# Recognizing helix and loop on a PcfK-like protein

This site on a PcfK-like protein sets hydrophobic side chains among charged ones, beside a loop with exposed backbone. An antibody Fv must cover the nonpolar surface while accommodating polar groups that would otherwise face water. All structures and binding effects here are computational predictions, with no experimental measurement behind them.

Target sequence: MIDKAIAKLTEEMMKTDDPAIRAIEEHLTKRCTSIAVAEKLLDPEKTLKGALDAMRTEAKKRIINGVGVIPPDEGFRIVEGYFGISEIKETKQEQDNINVLDLI

Starting Fv: VH: QVQLVQSGAEVKKPGSSVKVSCKASGYTFFLYFIHWVRQAPGQGLEWIGWIIPELDLLEYNEKFKGKATITADESTNTAYMELSSLRSEDTAVYYCARQPIFGYPKYWGQGTLVTVSS VL: DIQMTQSPSTLSASVGDRVTITCRSSQSIDYGDYGNLLEWYQQKPGKAPKLLIYKASTLQSGVPARFSGSGSGTEFTLTISSLQPDDFATYYCFQSYNTPATFGQGTKVEVK

Predicted starting complex, target first:
Amino acid sequence: MIDKAIAKLTEEMMKTDDPAIRAIEEHLTKRCTSIAVAEKLLDPEKTLKGALDAMRTEAKKRIINGVGVIPPDEGFRIVEGYFGISEIKETKQEQDNINVLDLI
Amino acid sequence: QVQLVQSGAEVKKPGSSVKVSCKASGYTFFLYFIHWVRQAPGQGLEWIGWIIPELDLLEYNEKFKGKATITADESTNTAYMELSSLRSEDTAVYYCARQPIFGYPKYWGQGTLVTVSS
Amino acid sequence: DIQMTQSPSTLSASVGDRVTITCRSSQSIDYGDYGNLLEWYQQKPGKAPKLLIYKASTLQSGVPARFSGSGSGTEFTLTISSLQPDDFATYYCFQSYNTPATFGQGTKVEVK
């Protein structure tokens, strides 16, 4: 199941040159360490583009309300909320996600 | 990797205007701020304003309203800042900086020296 | 408007010294779940600023571990644990969460 979820994400990423999609895919691949996460990522109605659009929608809302800076980890929290995995416990911390956000 | 390349140095007379360009390369434009920042000779950094081209939103430091006009052309990945009614105190290096909306201003142009003298 | 005040304005130091620069904001920049949204920049003559630290304490990728940031609310510190020749520069704190975005006036670290 984990391998299937990662394969789905990688296949979606390979259809585009968008650095934001690549950053989201890399984050979710590192996040996908359990069957519970994998089941959520395999939802056929959820896509990497849908996650990016969720980030855009939330960013626009916060900027209109006077927020000038949104931290990089908040972007990935929005992505995890989109897939429904934000409440699932992670077994290790991902410090390298900061480097990937240089592309977003 | 993003690179920001600004237009070359300008020498202008008082009362004229100047338009500085800032072209991004390295990947497609998407949700980001473009900031403009100035640094007068021997002085600190001063924020002029920002634009978010995709959202058609912009904000100016009140000090620069009426002096600076910030625009962007998404088709060429280029942001612009025009300074009007130039005076000698407008002499400075002008920087553009790109900030992902979920990030910090980490990509900076090389700076454009604008010199205003008679 | 949020005013950012750095101290000292100029600091003379030798290679190997521990260097501390402070930045004080006129109002809190602690934004709860967002954290303390303060950046530190390094600038050398004729060069664009370089991001060192964001969220008050997180090192930007590629920045040497001798740099660290701390603080919360209205008071923040940039520390260089053992000054290197490459570290002689001017340092700025910056906030942009509330517009207008504002820099501190800068701290020049120079050779003693």

Residues are numbered sequentially along each chain, without an antibody numbering scheme. Each variant is compared with the baseline, the best design up to that point.

## The rim and the center

The variant with S to L at light-chain position 61 is predicted to keep its affinity. The serine, in CDR-L2, hydrogen-bonds to target N99, whereas leucine finds no lasting partner. That bond appears to be worth little, and serine stays.

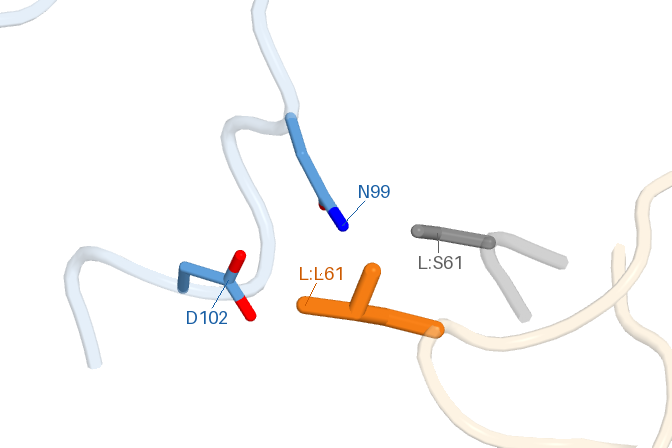
Light-chain S to L at position 61 near target N99 and D102, with the old side chain gray, the new one orange and target residues blue. The close-ups each come from a single predicted structure, whose polar contacts are dashed; the text goes by what most predictions agree on, which may be fewer bonds.

Predicted affinity for the variant with F to G at heavy-chain position 102 goes down. This CDR-H3 ring lies against target M55, A59, I70, E74, G75 and I78, a largely nonpolar pocket. With glycine, no reliable bound arrangement emerges, plausibly because the pocket loses its filling and the loop becomes more flexible. Phenylalanine is retained.

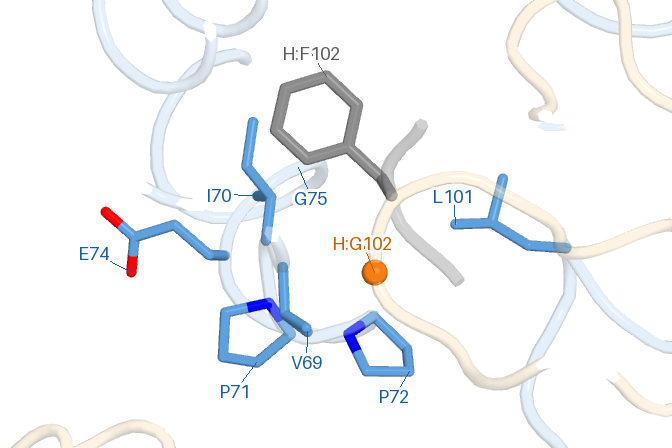
Heavy-chain F to G at position 102, with target I70, E74 and G75 among the residues shown.

## The light chain at the target's loop

Should S to F be made at light-chain position 96, recognition of the target is expected to improve. Serine, in CDR-L3, only grazes target G68 and V69. Phenylalanine rests on both, and its backbone hydrogen-bonds to that of V69. Heavy-chain I101 also gains a backbone bond to target I70, although some contacts lapse, including the bond from light-chain Y34 to target R62. The broad ring probably helps seat the target's loop, and this variant becomes the baseline.

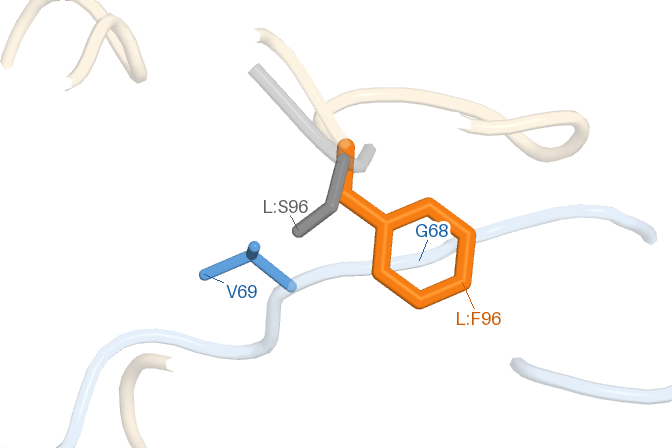
Light-chain S to F at position 96, beside target G68 and V69.

When E to Q is introduced at light-chain position 39, modelled binding is weakened. The CDR-L1 glutamate only brushes target V69, and glutamine has no persistent contact. Hydrogen bonds from light-chain Y34 to target E74 and from light-chain Y97 to target G68 disappear, suggesting that glutamate supports its neighbors indirectly. It remains in place.

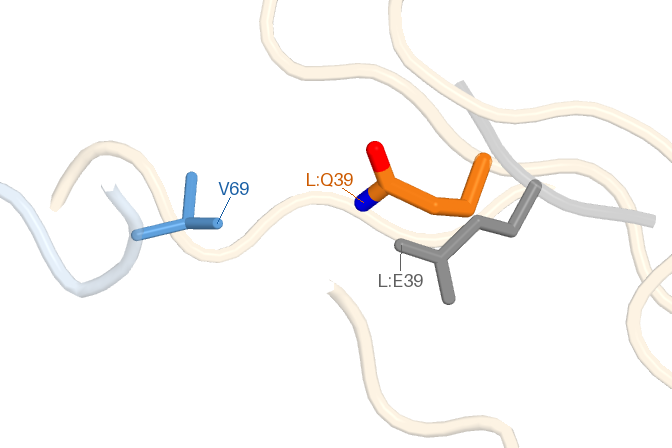
Light-chain E to Q at position 39, near target V69.

## CDR-H1 and CDR-L1

Versus the baseline, F to Y at heavy-chain position 33 is predicted to bind better. Phenylalanine leans on target I63, while tyrosine hydrogen-bonds to the backbone of target G68. The added hydroxyl seems to satisfy an exposed peptide group without sacrificing the ring. The change is carried forward.

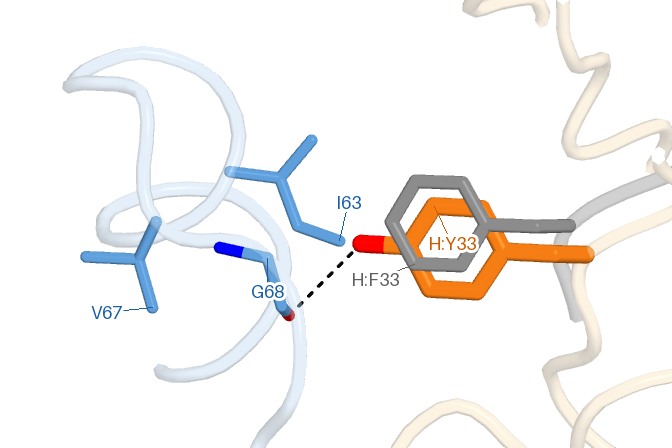
Heavy-chain F to Y at position 33, with target I63, V67 and G68.

The variant with F to H at heavy-chain position 30 gains predicted affinity. Phenylalanine contacts target A20 and L52, but histidine merely skims target D18, and the backbone bond between heavy-chain I101 and target I70 is lost. These contacts do not explain the gain. Histidine joins the baseline.

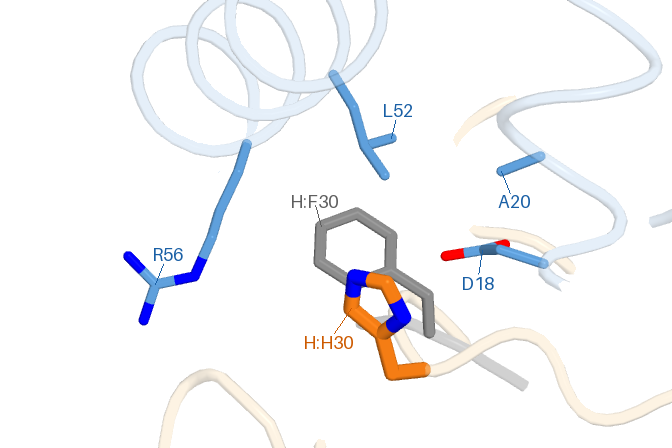
Heavy-chain F to H at position 30, among target D18, A20, L52 and R56.

Predicted affinity for the variant with Y to L at light-chain position 31 stays about the same. Leucine preserves tyrosine's contact with target P71 but cannot reproduce its hydrogen bond to target R62. The bond from light-chain Y34 to target E74 also goes. Nonpolar contact with the proline may be sufficient here, but with nothing gained, tyrosine stays.

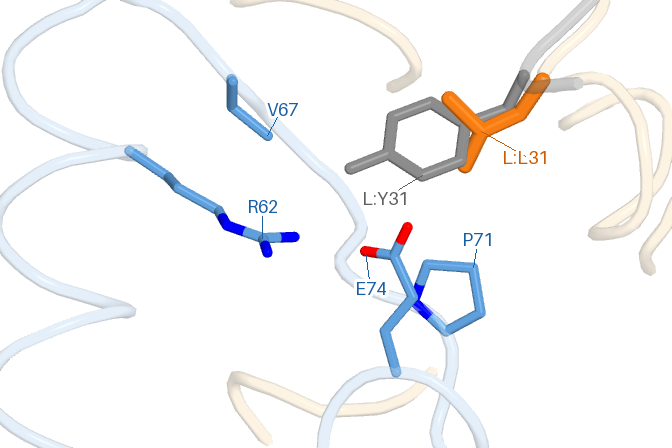
Light-chain Y to L at position 31, near target R62, P71 and E74.

Should L to E be made at heavy-chain position 31, recognition is expected to continue essentially unaltered. Both side chains lie against target R56, and glutamate adds a salt bridge to it. The cost of stripping water from a carboxylate may cancel the attraction, especially as heavy-chain E54 already pairs with this arginine. Leucine is kept.

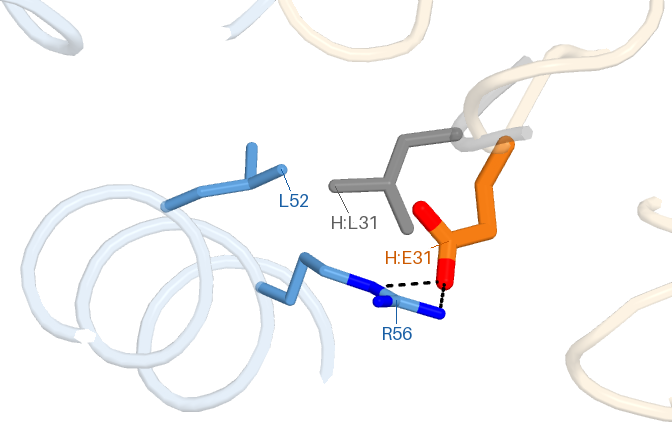
Heavy-chain L to E at position 31, beside target L52 and R56.

## The heavy chain along the target's helices

When L to R is introduced at heavy-chain position 55, modelled binding is greatly weakened. The CDR-H2 leucine rests against target R56 and K60, whose side chains offer hydrocarbon stems but end in positive charges. With arginine, the complex cannot be placed with confidence. Repulsion between like charges is the likely cause, and the change is dropped.

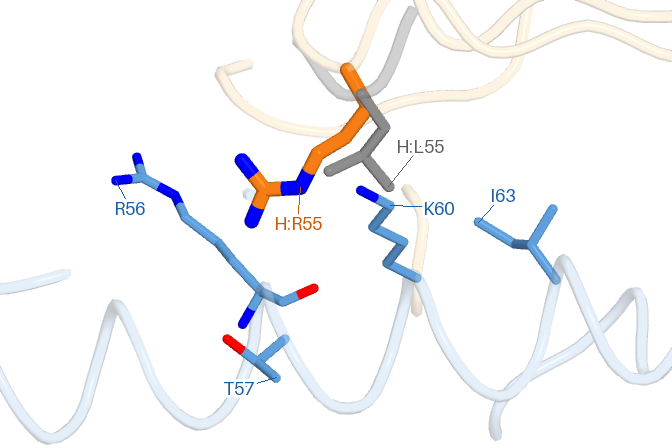
Heavy-chain L to R at position 55, facing target R56, K60 and I63.

Versus the baseline, L to F at heavy-chain position 55 is computed to bind better. Phenylalanine keeps leucine's contacts with target R56 and K60 and extends to I63. A wider, neutral face can cover more of the helix, and aromatic rings generally suit cationic neighbors, which would account for both results at this position. This variant is the new baseline.

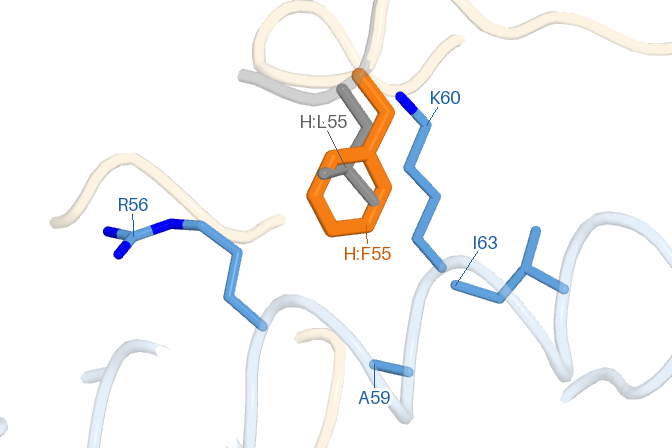
Heavy-chain F replacing L at position 55, with target R56, A59, K60 and I63.

The variant with F to Y at heavy-chain position 29 roughly keeps its predicted affinity. The CDR-H1 phenylalanine touches target A20, L52 and I104; tyrosine retains only A20, and heavy-chain Y33 loses contact with target I63. The hydroxyl finds no hydrogen-bond partner on the target, yet the reduced packing seems tolerable. Phenylalanine remains.

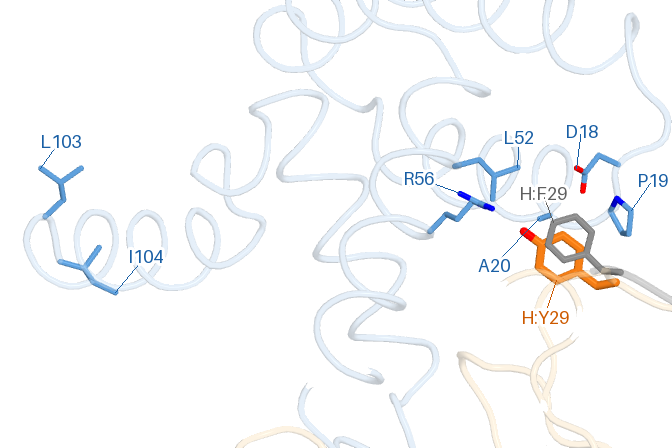
Heavy-chain F to Y at position 29, with surroundings that include target A20, L52 and I104.

Predicted affinity for the variant with E to H at heavy-chain position 54 goes down sharply. The CDR-H2 glutamate forms a salt bridge with target R56. Histidine instead hydrogen-bonds to target D18 and touches A20, and the binder shifts: heavy-chain L31 moves from target R56 to M55, and heavy-chain Y33 from target I63 to V69. The ion pair probably holds the heavy chain in register, so glutamate is retained.

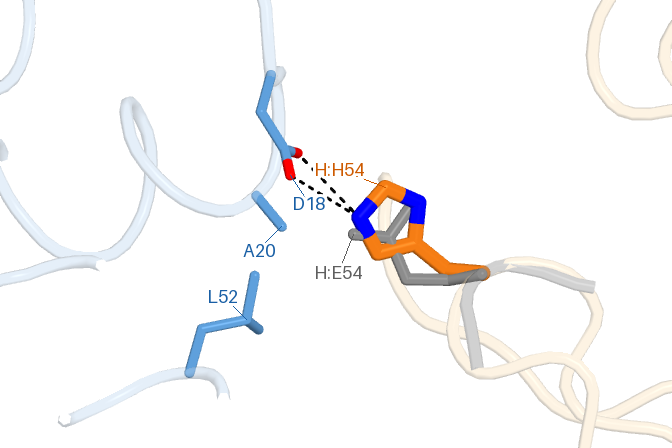
Heavy-chain E to H at position 54 near target D18, A20 and L52, with the old binder laid onto the new pose.

## CDR-H3 and CDR-L3

Should G to A be made at heavy-chain position 103, recognition is expected to deteriorate. Glycine makes a backbone hydrogen bond with target I70; alanine loses it and touches target D102 instead. The flanking heavy-chain F102 and Y104 let go of target I78 and P72, respectively. Even a methyl group apparently disturbs this close approach, and glycine stays.

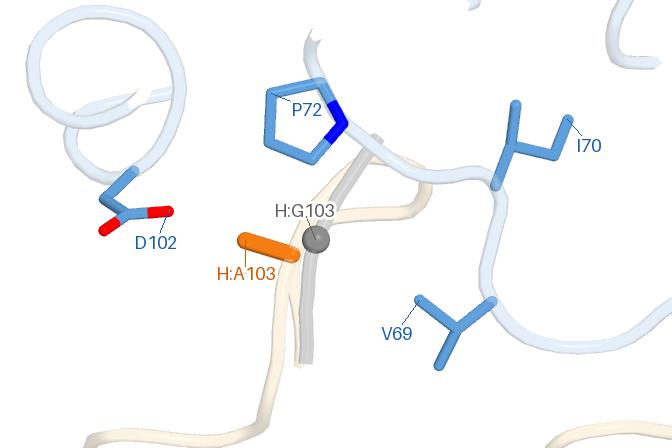
Heavy-chain G to A at position 103, among target V69, I70, P72 and D102.

When F to T is introduced at light-chain position 96, modelled binding is much weakened. Threonine still touches target V69 but lacks phenylalanine's backbone bond to it and its contact with G68. Light-chain Y97 loses its backbone bond to target G68, and heavy-chain F102 its contacts with target A59 and I78. Like the original serine, threonine seems too small to brace the target's loop. Phenylalanine is kept.

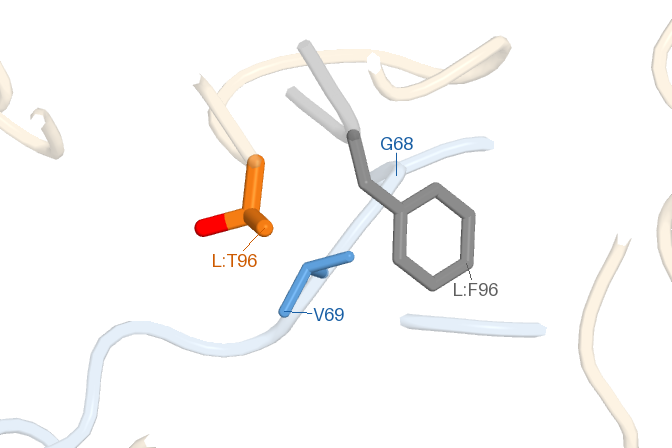
Light-chain F to T at position 96, beside target G68 and V69.

Versus the baseline, F to M at heavy-chain position 102 is predicted to bind worse. Methionine preserves contact with target M55, I70 and G75 but misses A59 and I78, which the ring reaches. Together with the glycine variant, this suggests that the pocket needs breadth as well as hydrophobicity. The baseline stands.

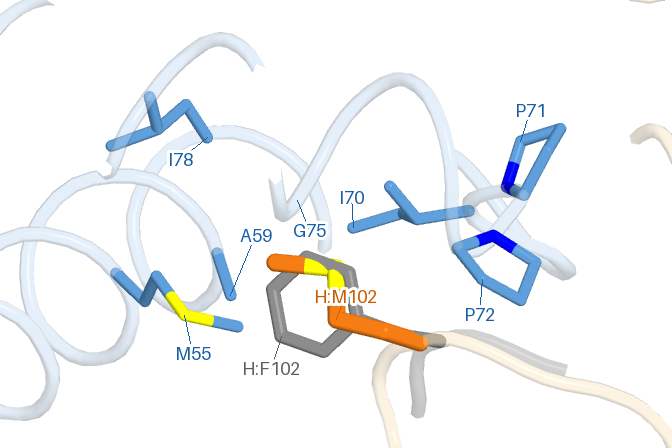
Heavy-chain F to M at position 102, with target M55, A59, I70, G75 and I78.

## The whole interface

The best design combines S to F at light-chain position 96 with three heavy-chain changes: F to Y at position 33, F to H at position 30 and L to F at position 55. It is predicted to bind far better than the starting Fv, through a confidently modelled interface.

Final Fv: VH: QVQLVQSGAEVKKPGSSVKVSCKASGYTFHLYYIHWVRQAPGQGLEWIGWIIPEFDLLEYNEKFKGKATITADESTNTAYMELSSLRSEDTAVYYCARQPIFGYPKYWGQGTLVTVSS VL: DIQMTQSPSTLSASVGDRVTITCRSSQSIDYGDYGNLLEWYQQKPGKAPKLLIYKASTLQSGVPARFSGSGSGTEFTLTISSLQPDDFATYYCFQFYNTPATFGQGTKVEVK

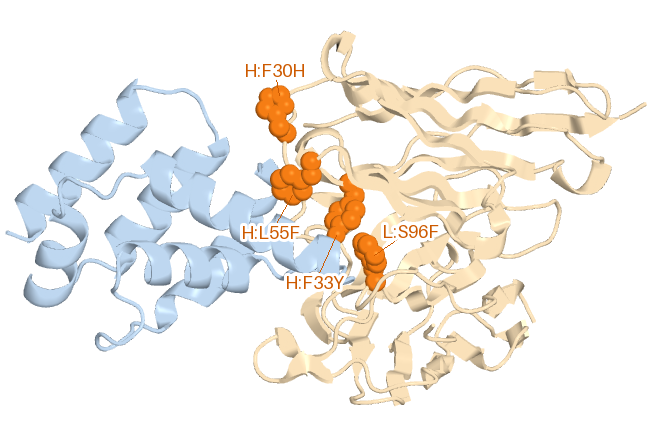
The final complex, with the target pale blue, the binder pale orange and side chains that differ from the start as orange spheres.

The predictions favor aromatic rings at heavy-chain 102, filling the pocket between target M55 and I78; at light-chain 96, over target G68 and V69; and at heavy-chain 55, along target R56, K60 and I63. The preferred polar partners are glutamate at heavy-chain 54 for target R56, tyrosine at heavy-chain 33 for the target G68 backbone, and glycine at heavy-chain 103 for the target I70 backbone. Glutamate at light-chain 39 and histidine at heavy-chain 30 are also favored, for less evident reasons.

The changes tested at light-chain 31 and 61 and heavy-chain 29 and 31 make little computed difference. The predictions argue against shrinking the rings at heavy-chain 102 and light-chain 96, enlarging heavy-chain G103, replacing heavy-chain E54 or light-chain E39, and placing positive charge opposite target R56 and K60.